The target is Mor transcription activator domain-containing protein.

Target sequence: METMIFKTPCQTERETRDLAIYNEYNALIAVEGQSKTLVTEHLMKKYNIHSAGTIYLIRRRVEKKLEAQKGGINGTK

Starting nanobody, numbered, like the target, sequentially along the chain: QVQLVESGGGLVQAGGSLRLSCAASGFTGEIILLAWYRQAPGKEREWVAAIILVFDRIKYADSVKGRFTISRDNAKNTVYLQMNSLKPEDTAVYYCYVFADANYWGQGTQVTVSA

The two are predicted to dock like this:
């Protein structure tokens, strides 16, 4: 069920960043033989994130959000 | 508005060559990755070759190494795929792909390699 959500500017910025990280990770990793460590370190530098674990948690959060959306709408990976 | 337009596909005999082109326009931010993908009938779309701009690397799928060459003309925002020593198993629709702020796909160009 789609709910209209009123978000603060900060929440919108974080969600936009999180989705950007998720999409870039997947695009880079899709290249066969690409190092997950190299991609993670690149994203840490680009987005000023100091922990690989934070990148992992962001990716998990976005995946769960997209999986919930698939229940009603066929979306992106 | 972002646009990707492929050209150069066609019918060719095994052992022949084709050069695919992808004209890219409308990008305002950093391009992260340029690639070619392909999809044969009844199969999943698969990665073929990539220019990974953020790592300054070029990579190829094992099935095309030594036969295909990806290149870029920065002045014209055009990506090329030179395909040599073509085999019937290379028959597919070839898609230009760009990752920047999002995923961008061309509409595809058919490549058919006859035995």
């Amino acid at each position: 069920m789609e709910t209209m959500i009123f978000k603060t500017p900060c929440q919108t910025e974080r969600e936009t960043r999180d989705l950007a990280i998720y999409n870039e990770y997947n695009a880079l990793i899709a290249v066969e033989g690409q190092s997950k460590t190299l991609v993670t370190e690149h994203l840490m530098k680009k987005y000023n994130i100091h922990s690989a674990g934070t990148i992992y948690l962001i990716r998990r959060r976005v995946e769960k959000k997209l999986e919930a959306q698939k229940g009603g709408i066929n979306g992106t990976k | 508005q972002v646009q990707l337009v492929e050209s150069g596909g066609g019918l060719v005999q095994a052992g022949g060559s084709l050069r695919l082109s992808c004209a890219a326009s409308g990008f305002t931010g950093e391009i992260i990755l340029l690639a070619w993908y392909r999809q044969a009938p009844g199969k999943e779309r698969e990665w073929v070759a990539a220019i990974i701009l953020v790592f300054d690397r070029i990579k190829y799928a094992d099935s095309v190494k030594g036969r295909f060459t990806i290149s870029r003309d920065n002045a014209k925002n055009t990506v090329y795929l030179q395909m040599n020593s073509l085999k019937p198993e290379d028959t597919a629709v070839y898609y230009c792909y760009v990752f920047a702020d999002a995923n961008y796909w061309g509409q595809g160009t058919q490549v058919t390699v006859s035995a």

Everything here about structure or binding strength, better or worse, is a computer's prediction and not a laboratory measurement.

## Round 1: L33R

Following L33R, the target is predicted to be bound far worse than by the parent sequence, here the starting nanobody. Leu33 sits in CDR1, the first binding loop, where it rests against the target's Ala27 and Val31. With Arg33 the model finds no placement it can trust, so the new contacts can't be read. The likely problem is a long, charged side chain where the target offers small, greasy ones. The parent is unchanged.

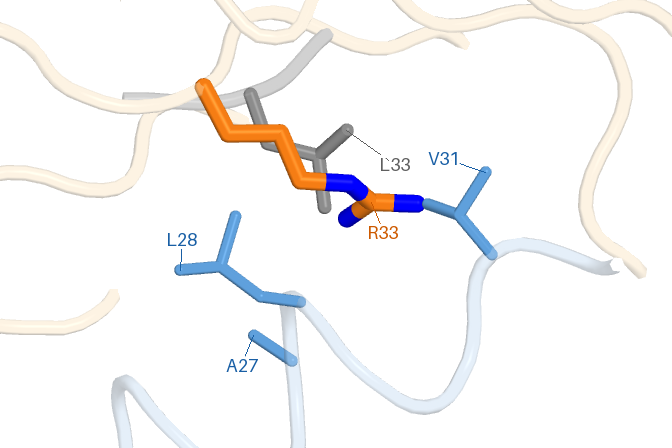
L33R beside the target's Ala27, Leu28 and Val31, with the old side chain in gray, the new one in orange and the target's residues in blue. Each close-up shows one of several predicted models, with close polar atoms joined by dashes; the text counts only contacts that most of the models share.

## Round 2: F55S

As a variant of the parent sequence, F55S is predicted to be a far weaker binder of the target. Phe55, in CDR2, touches more of the target than any other binder residue: Leu28, Gln34, Leu38, Val39 and His42. The model can't settle on a reliable pose for Ser55. Serine is small and polar, so it probably can't fill the space a large aromatic ring leaves among mostly hydrophobic neighbors. The starting nanobody remains the parent.

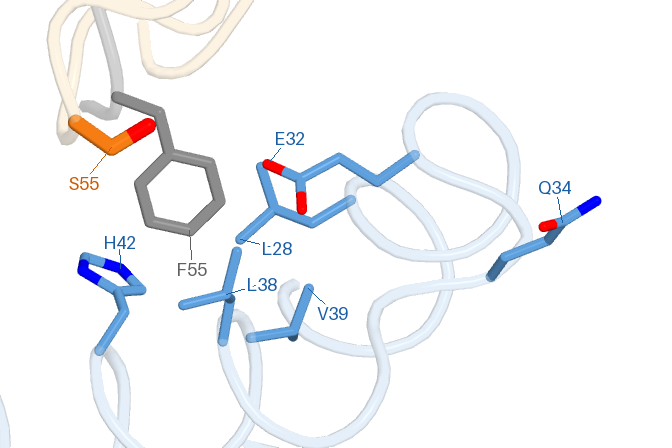
F55S, with the target's Leu28, Glu32, Gln34, Leu38, Val39 and His42.

## Round 3: E30F + F99L

The predicted affinity for E30F + F99L is far down on the parent sequence. In CDR1, Glu30 makes only slight contact with the target's Lys46. In CDR3, Phe99 is much more engaged, lying against Asn23, Glu24 and Ala27. Neither replacement gets a dependable pose. One mutation removes a negative charge near a lysine and the other removes an aromatic ring; either could hurt, and this round can't separate them. The pair is not carried forward.

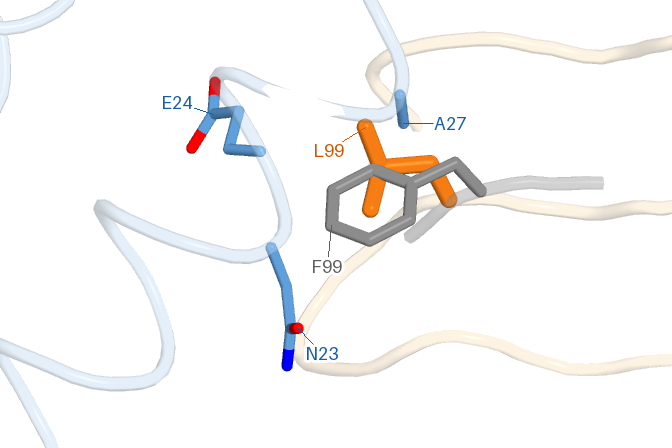
F99L, one of this round's two mutations, near the target's Asn23, Glu24 and Ala27.

## Round 4: I32V + D56G

I32V + D56G makes predicted binding stronger than the parent sequence's. Both mutations are kept, and the double mutant becomes the new parent. In CDR1, Ile32 lies against the target's Glu24 and Leu28, and the slightly smaller Val32 keeps both contacts. In CDR2, neither Asp56 nor Gly56 holds a steady contact with the target. The contacts therefore don't explain the gain, and nothing here shows which mutation matters more.

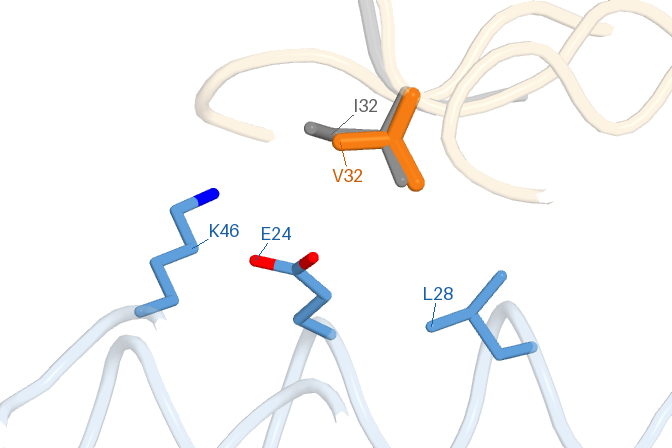
I32V at the target's Glu24, Leu28 and Lys46.

## Round 5: L33M + F55R

Following L33M + F55R, the target is predicted to be bound far worse than by the parent sequence. Before the change, Leu33 touches the target's Ala27 and Val31, while Phe55 covers Leu28, Leu38, Val39 and His42. The model has no trustworthy pose for either new side chain. Arginine's charge looks like a poor match for the leucines and valine around position 55, though methionine's share of the loss is unknown. The parent stays as it was.

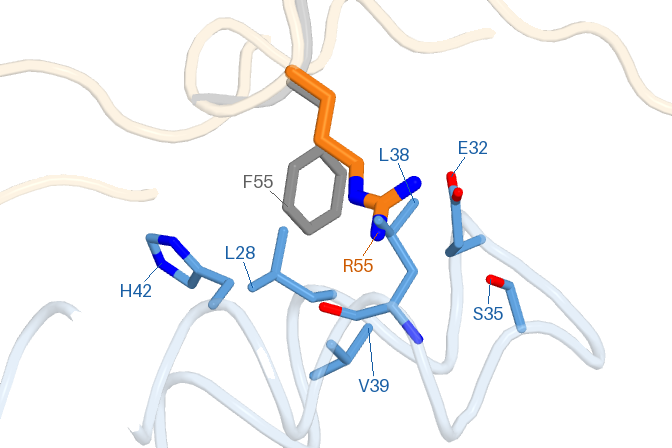
F55R laid onto the earlier design's pose, with the target's Leu28, Glu32, Ser35, Leu38, Val39 and His42.

## Round 6: V32I + F55L

As a variant of the parent sequence, V32I + F55L is predicted to be a weaker binder of the target. Ile32 still meets the target's Glu24 and Leu28, just as Val32 does. Leu55 keeps His42 and gains Gln34, but gives up Leu28, Leu38 and Val39. Elsewhere, the binder's Glu30 forms a salt bridge with the target's Lys46. That gain evidently doesn't make up the difference, perhaps because leucine is smaller than phenylalanine and covers less of the surface. The parent is kept.

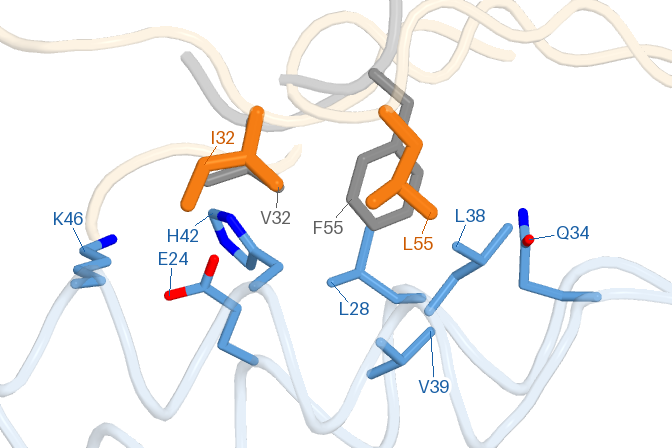
V32I + F55L among the target's Glu24, Leu28, Gln34, Leu38, Val39, His42 and Lys46.

## Round 7: F99W

For F99W, predicted affinity is down on the parent sequence. Trp99 still reaches everything Phe99 does, namely the target's Asn23, Glu24 and Ala27, and adds a hydrogen bond to Glu24. On contacts alone, that should look like an improvement. They don't explain the loss; tryptophan's extra bulk may carry a cost that the contacts don't show. Phe99 stays in the parent.

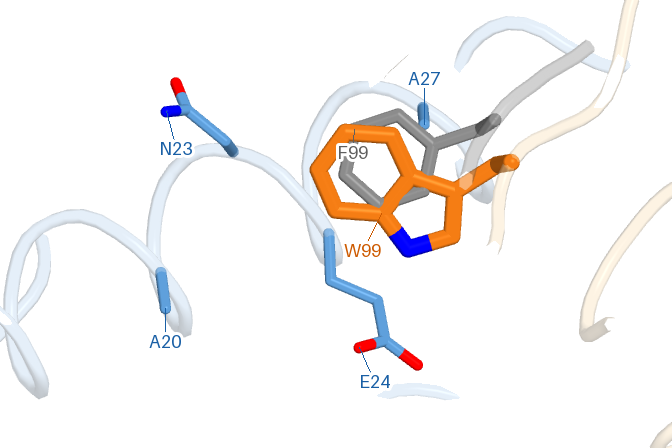
F99W, with the target's Ala20, Asn23, Glu24 and Ala27.

## Round 8: R57Q

R57Q makes predicted binding stronger than the parent sequence's, and it is carried forward. The new parent now holds I32V, D56G and R57Q. In CDR2, Arg57 only grazes the target's Leu38, whereas Gln57 forms a hydrogen bond with the target's Gln34. Leu33 loses its contact with Val31 in the same model. A plausible reading is that an uncharged polar side chain pairs well with the polar Gln34, and that this outweighs the loss.

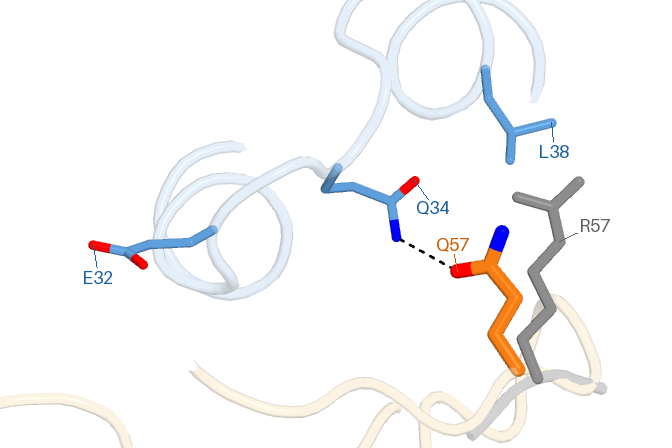
R57Q near the target's Glu32, Gln34 and Leu38.

## Round 9: V54I

Following V54I, the target is predicted to be bound about as well as by the parent sequence. Val54, in CDR2, touches the target's His42. Ile54 keeps that contact and adds Leu28, but Phe55 next door lets go of Leu28. One residue's gain is its neighbor's loss, which may be why the two designs come out level. The mutation is not adopted.

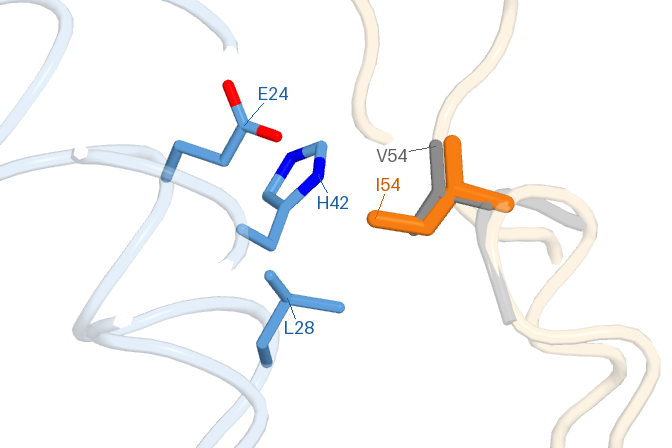
V54I by the target's Glu24, Leu28 and His42.

## Round 10: Y97W

As a variant of the parent sequence, Y97W is predicted to be a weaker binder of the target. Tyr97, in CDR3, just brushes the target's Ala27, and so does Trp97. The differences lie elsewhere: Glu30 gains a salt bridge with the target's Lys46 and Val54 reaches Leu28, while the binder's Trp47 loses Val31. This mixed picture doesn't account for the result. The parent keeps Tyr97.

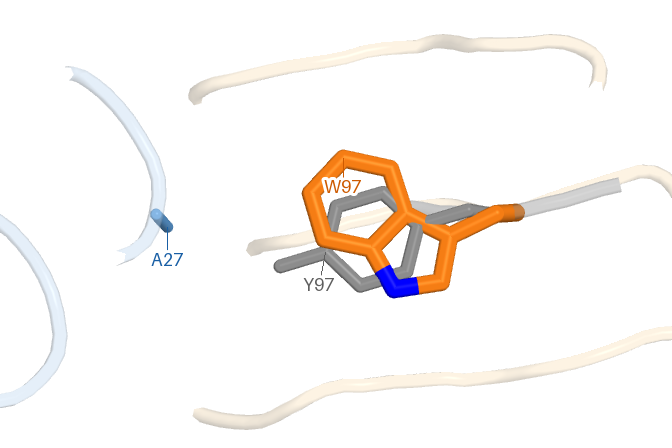
Y97W beside the target's Ala27.

## Round 11: V32N + F55Y

The predicted affinity for V32N + F55Y is far down on the parent sequence. Asn32 swaps Val32's packing against the target's Glu24 and Leu28 for a hydrogen bond to Glu24. Tyr55 retains Gln34, Leu38, Val39 and His42 and adds hydrogen bonds to the backbone of Leu38 and Val39, but it loses Leu28. The bond between Gln57 and the target's Gln34 also disappears. The new polar contacts seem not to repay what is lost, though the pair can't be untangled. The parent remains in place.

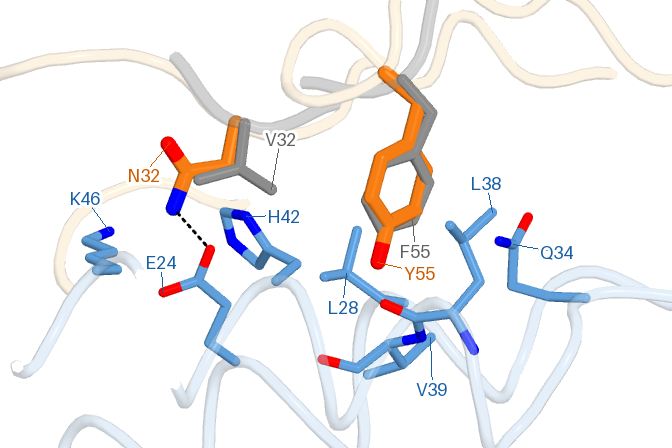
V32N + F55Y with the target's Glu24, Leu28, Gln34, Leu38, Val39, His42 and Lys46.

## Round 12: V32I + A102G

V32I + A102G makes predicted binding no different, near enough, from the parent sequence's. Ile32 repeats Val32's contacts with the target's Glu24 and Leu28. At position 102, in CDR3, neither alanine nor glycine holds a steady contact. Valine and isoleucine are similar in shape and equally greasy, which fits the level result. The parent does not change.

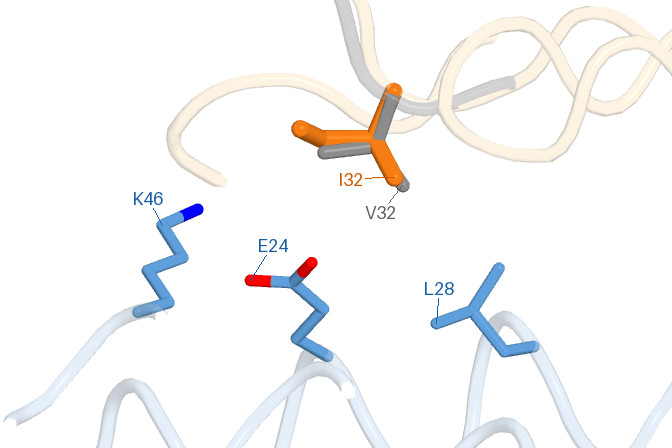
V32I at the target's Glu24, Leu28 and Lys46.

## Round 13: V32H + L33I

Following V32H + L33I, the target is predicted to be bound far worse than by the parent sequence. His32 forms a hydrogen bond with the target's Glu24 but no longer packs against Leu28. Ile33 touches Ala27 and Leu28, the same residues as Leu33. The visible change is at position 32, where a polar ring probably suits Leu28 less well than valine does. Even so, a contribution from L33I can't be excluded. Neither mutation is retained.

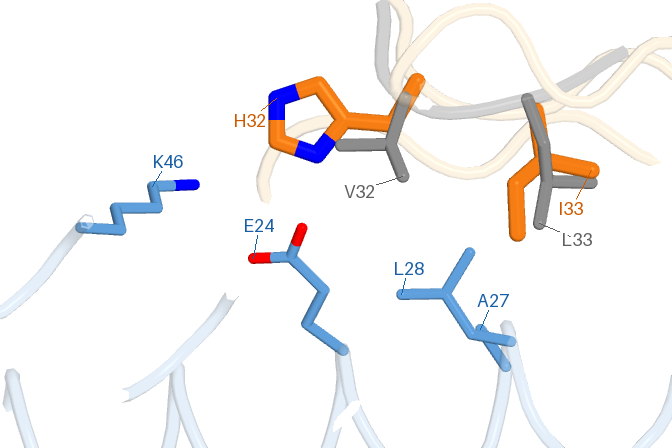
V32H + L33I, with the target's Glu24, Ala27, Leu28 and Lys46.

## Round 14: N103S

As a variant of the parent sequence, N103S is predicted to be about as effective a binder of the target. Asn103, near the end of CDR3, scarcely meets the target's Ala27, and the shorter Ser103 has no lasting contact at all. With so little contact to lose, a level result is unsurprising. Asn103 stays in the parent.

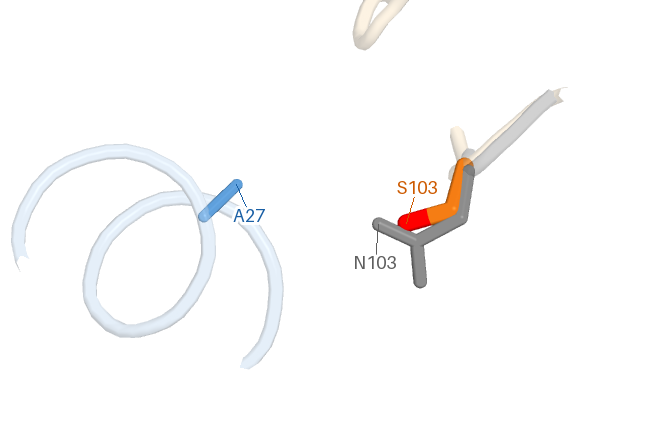
N103S near the target's Ala27.

## Round 15: F99L + N103S

For F99L + N103S, predicted affinity is far down on the parent sequence. Leu99 holds on to the target's Glu24 and Ala27 but loses Asn23, and Leu33 drops Ala27 as well. Ser103 again makes no steady contact. Since N103S alone came out level in the previous round, most of the loss probably belongs to F99L, where a smaller side chain without a ring replaces phenylalanine. The parent stands.

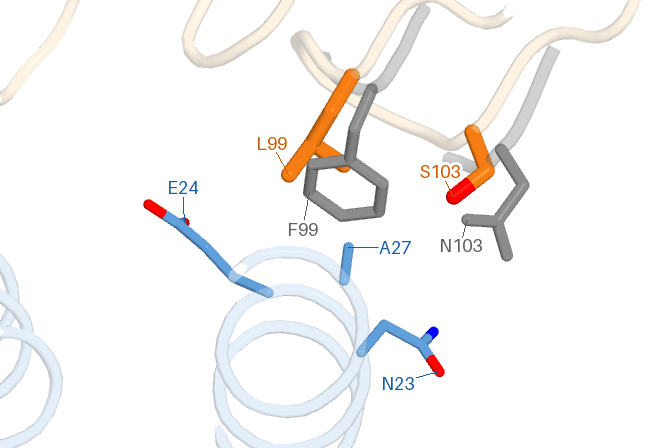
F99L + N103S around the target's Asn23, Glu24 and Ala27.

## Round 16: V32K

V32K makes predicted binding far weaker than the parent sequence's. Lys32 forms a salt bridge with the target's Glu24, yet it gives up Leu28 and brings its positive charge close to the target's Lys46. Leu33 also shifts, from Leu28 to Val31, while Val54 picks up Leu28. The likely reason is that one favorable charge pair doesn't pay for the lost greasy contact and the nearby repulsion. Val32 is retained.

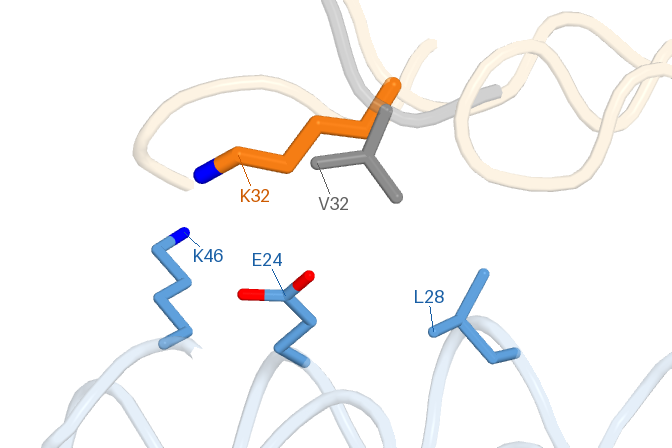
V32K between the target's Glu24, Leu28 and Lys46.

## Round 17: Q57I

Following Q57I, the target is predicted to be bound far worse than by the parent sequence. Gln57 has a hydrogen bond with the target's Gln34; Ile57 has no steady contact with the target. Isoleucine's side chain can't form hydrogen bonds, so losing that link is the simplest explanation. The parent keeps Gln57.

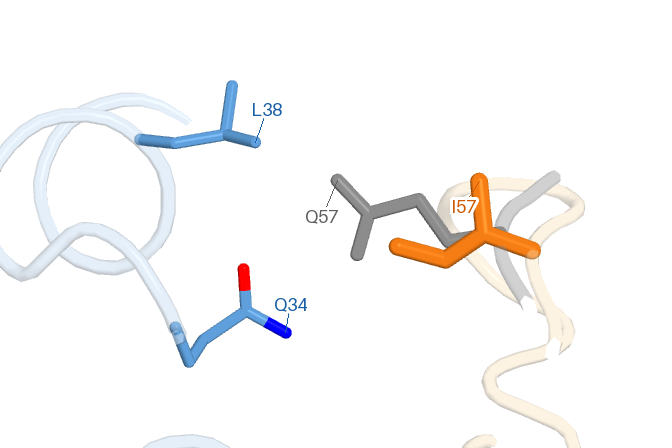
Q57I with the target's Gln34 and Leu38.

## Round 18: V32A + F55Q

As a variant of the parent sequence, V32A + F55Q is predicted to be a far weaker binder of the target. Val32 packs against the target's Glu24 and Leu28, and Phe55 against Leu28, Gln34, Leu38, Val39 and His42. The model places neither replacement with confidence. Alanine is smaller than valine, and glutamine is polar and lacks a ring, so both probably cover the greasy surface less well. How the loss divides between them is unknown. The parent is unchanged.

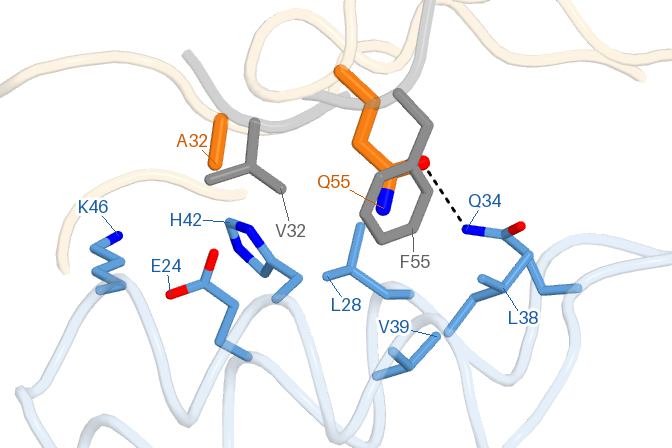
V32A + F55Q, with the target's Glu24, Leu28, Gln34, Leu38, Val39, His42 and Lys46.

## The best design

The best design overall is the parent left standing after round 8, the starting nanobody with I32V + D56G + R57Q. It is predicted to bind far better than the start, and confidence in its modelled interface is moderate.

Final sequence: QVQLVESGGGLVQAGGSLRLSCAASGFTGEIVLLAWYRQAPGKEREWVAAIILVFGQIKYADSVKGRFTISRDNAKNTVYLQMNSLKPEDTAVYYCYVFADANYWGQGTQVTVSA

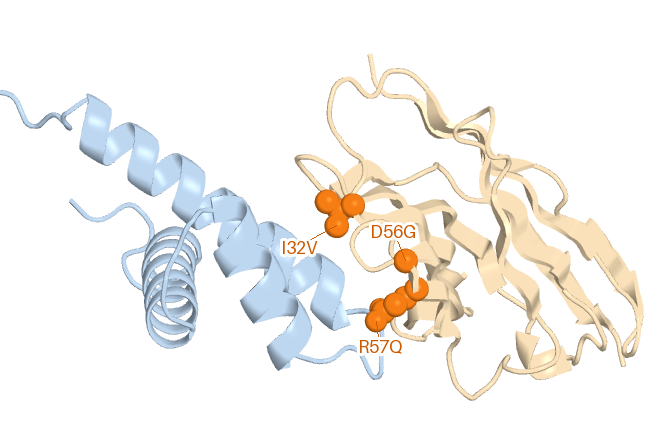
The whole final complex, with the target in pale blue, the binder in pale orange and the side chains that differ from the start as orange spheres.

## What this target wants from a binder

The predictions favor a greasy, well-filled contact surface with a few well-placed polar groups. Position 55 is central: phenylalanine covers the target's Leu28, Leu38, Val39 and His42, and serine alone costs a great deal. Leucine, arginine, tyrosine and glutamine also lose ground there, though always alongside a second mutation.

Position 99 favors phenylalanine too. Tryptophan is worse despite an extra hydrogen bond, and leucine appears worse still. Position 32 wants a branched, greasy side chain, valine or isoleucine, against Leu28. Lysine fails there on its own, and asparagine, histidine and alanine fail in pairs. Position 33 favors leucine: arginine is clearly unfavorable, while methionine and isoleucine were never tested alone.

Position 57 is the polar exception, where glutamine, bonded to the target's Gln34, beats both arginine and isoleucine. Position 54 accepts valine or isoleucine, and position 103 accepts asparagine or serine. Trp47, Ile52 and Lys59 also touch the target around Val31, but no mutation tests them.

The main things to avoid are charge or lost bulk in the greasy patch, and trading packing against Leu28 for a new polar bond. More contacts on paper do not guarantee a better prediction.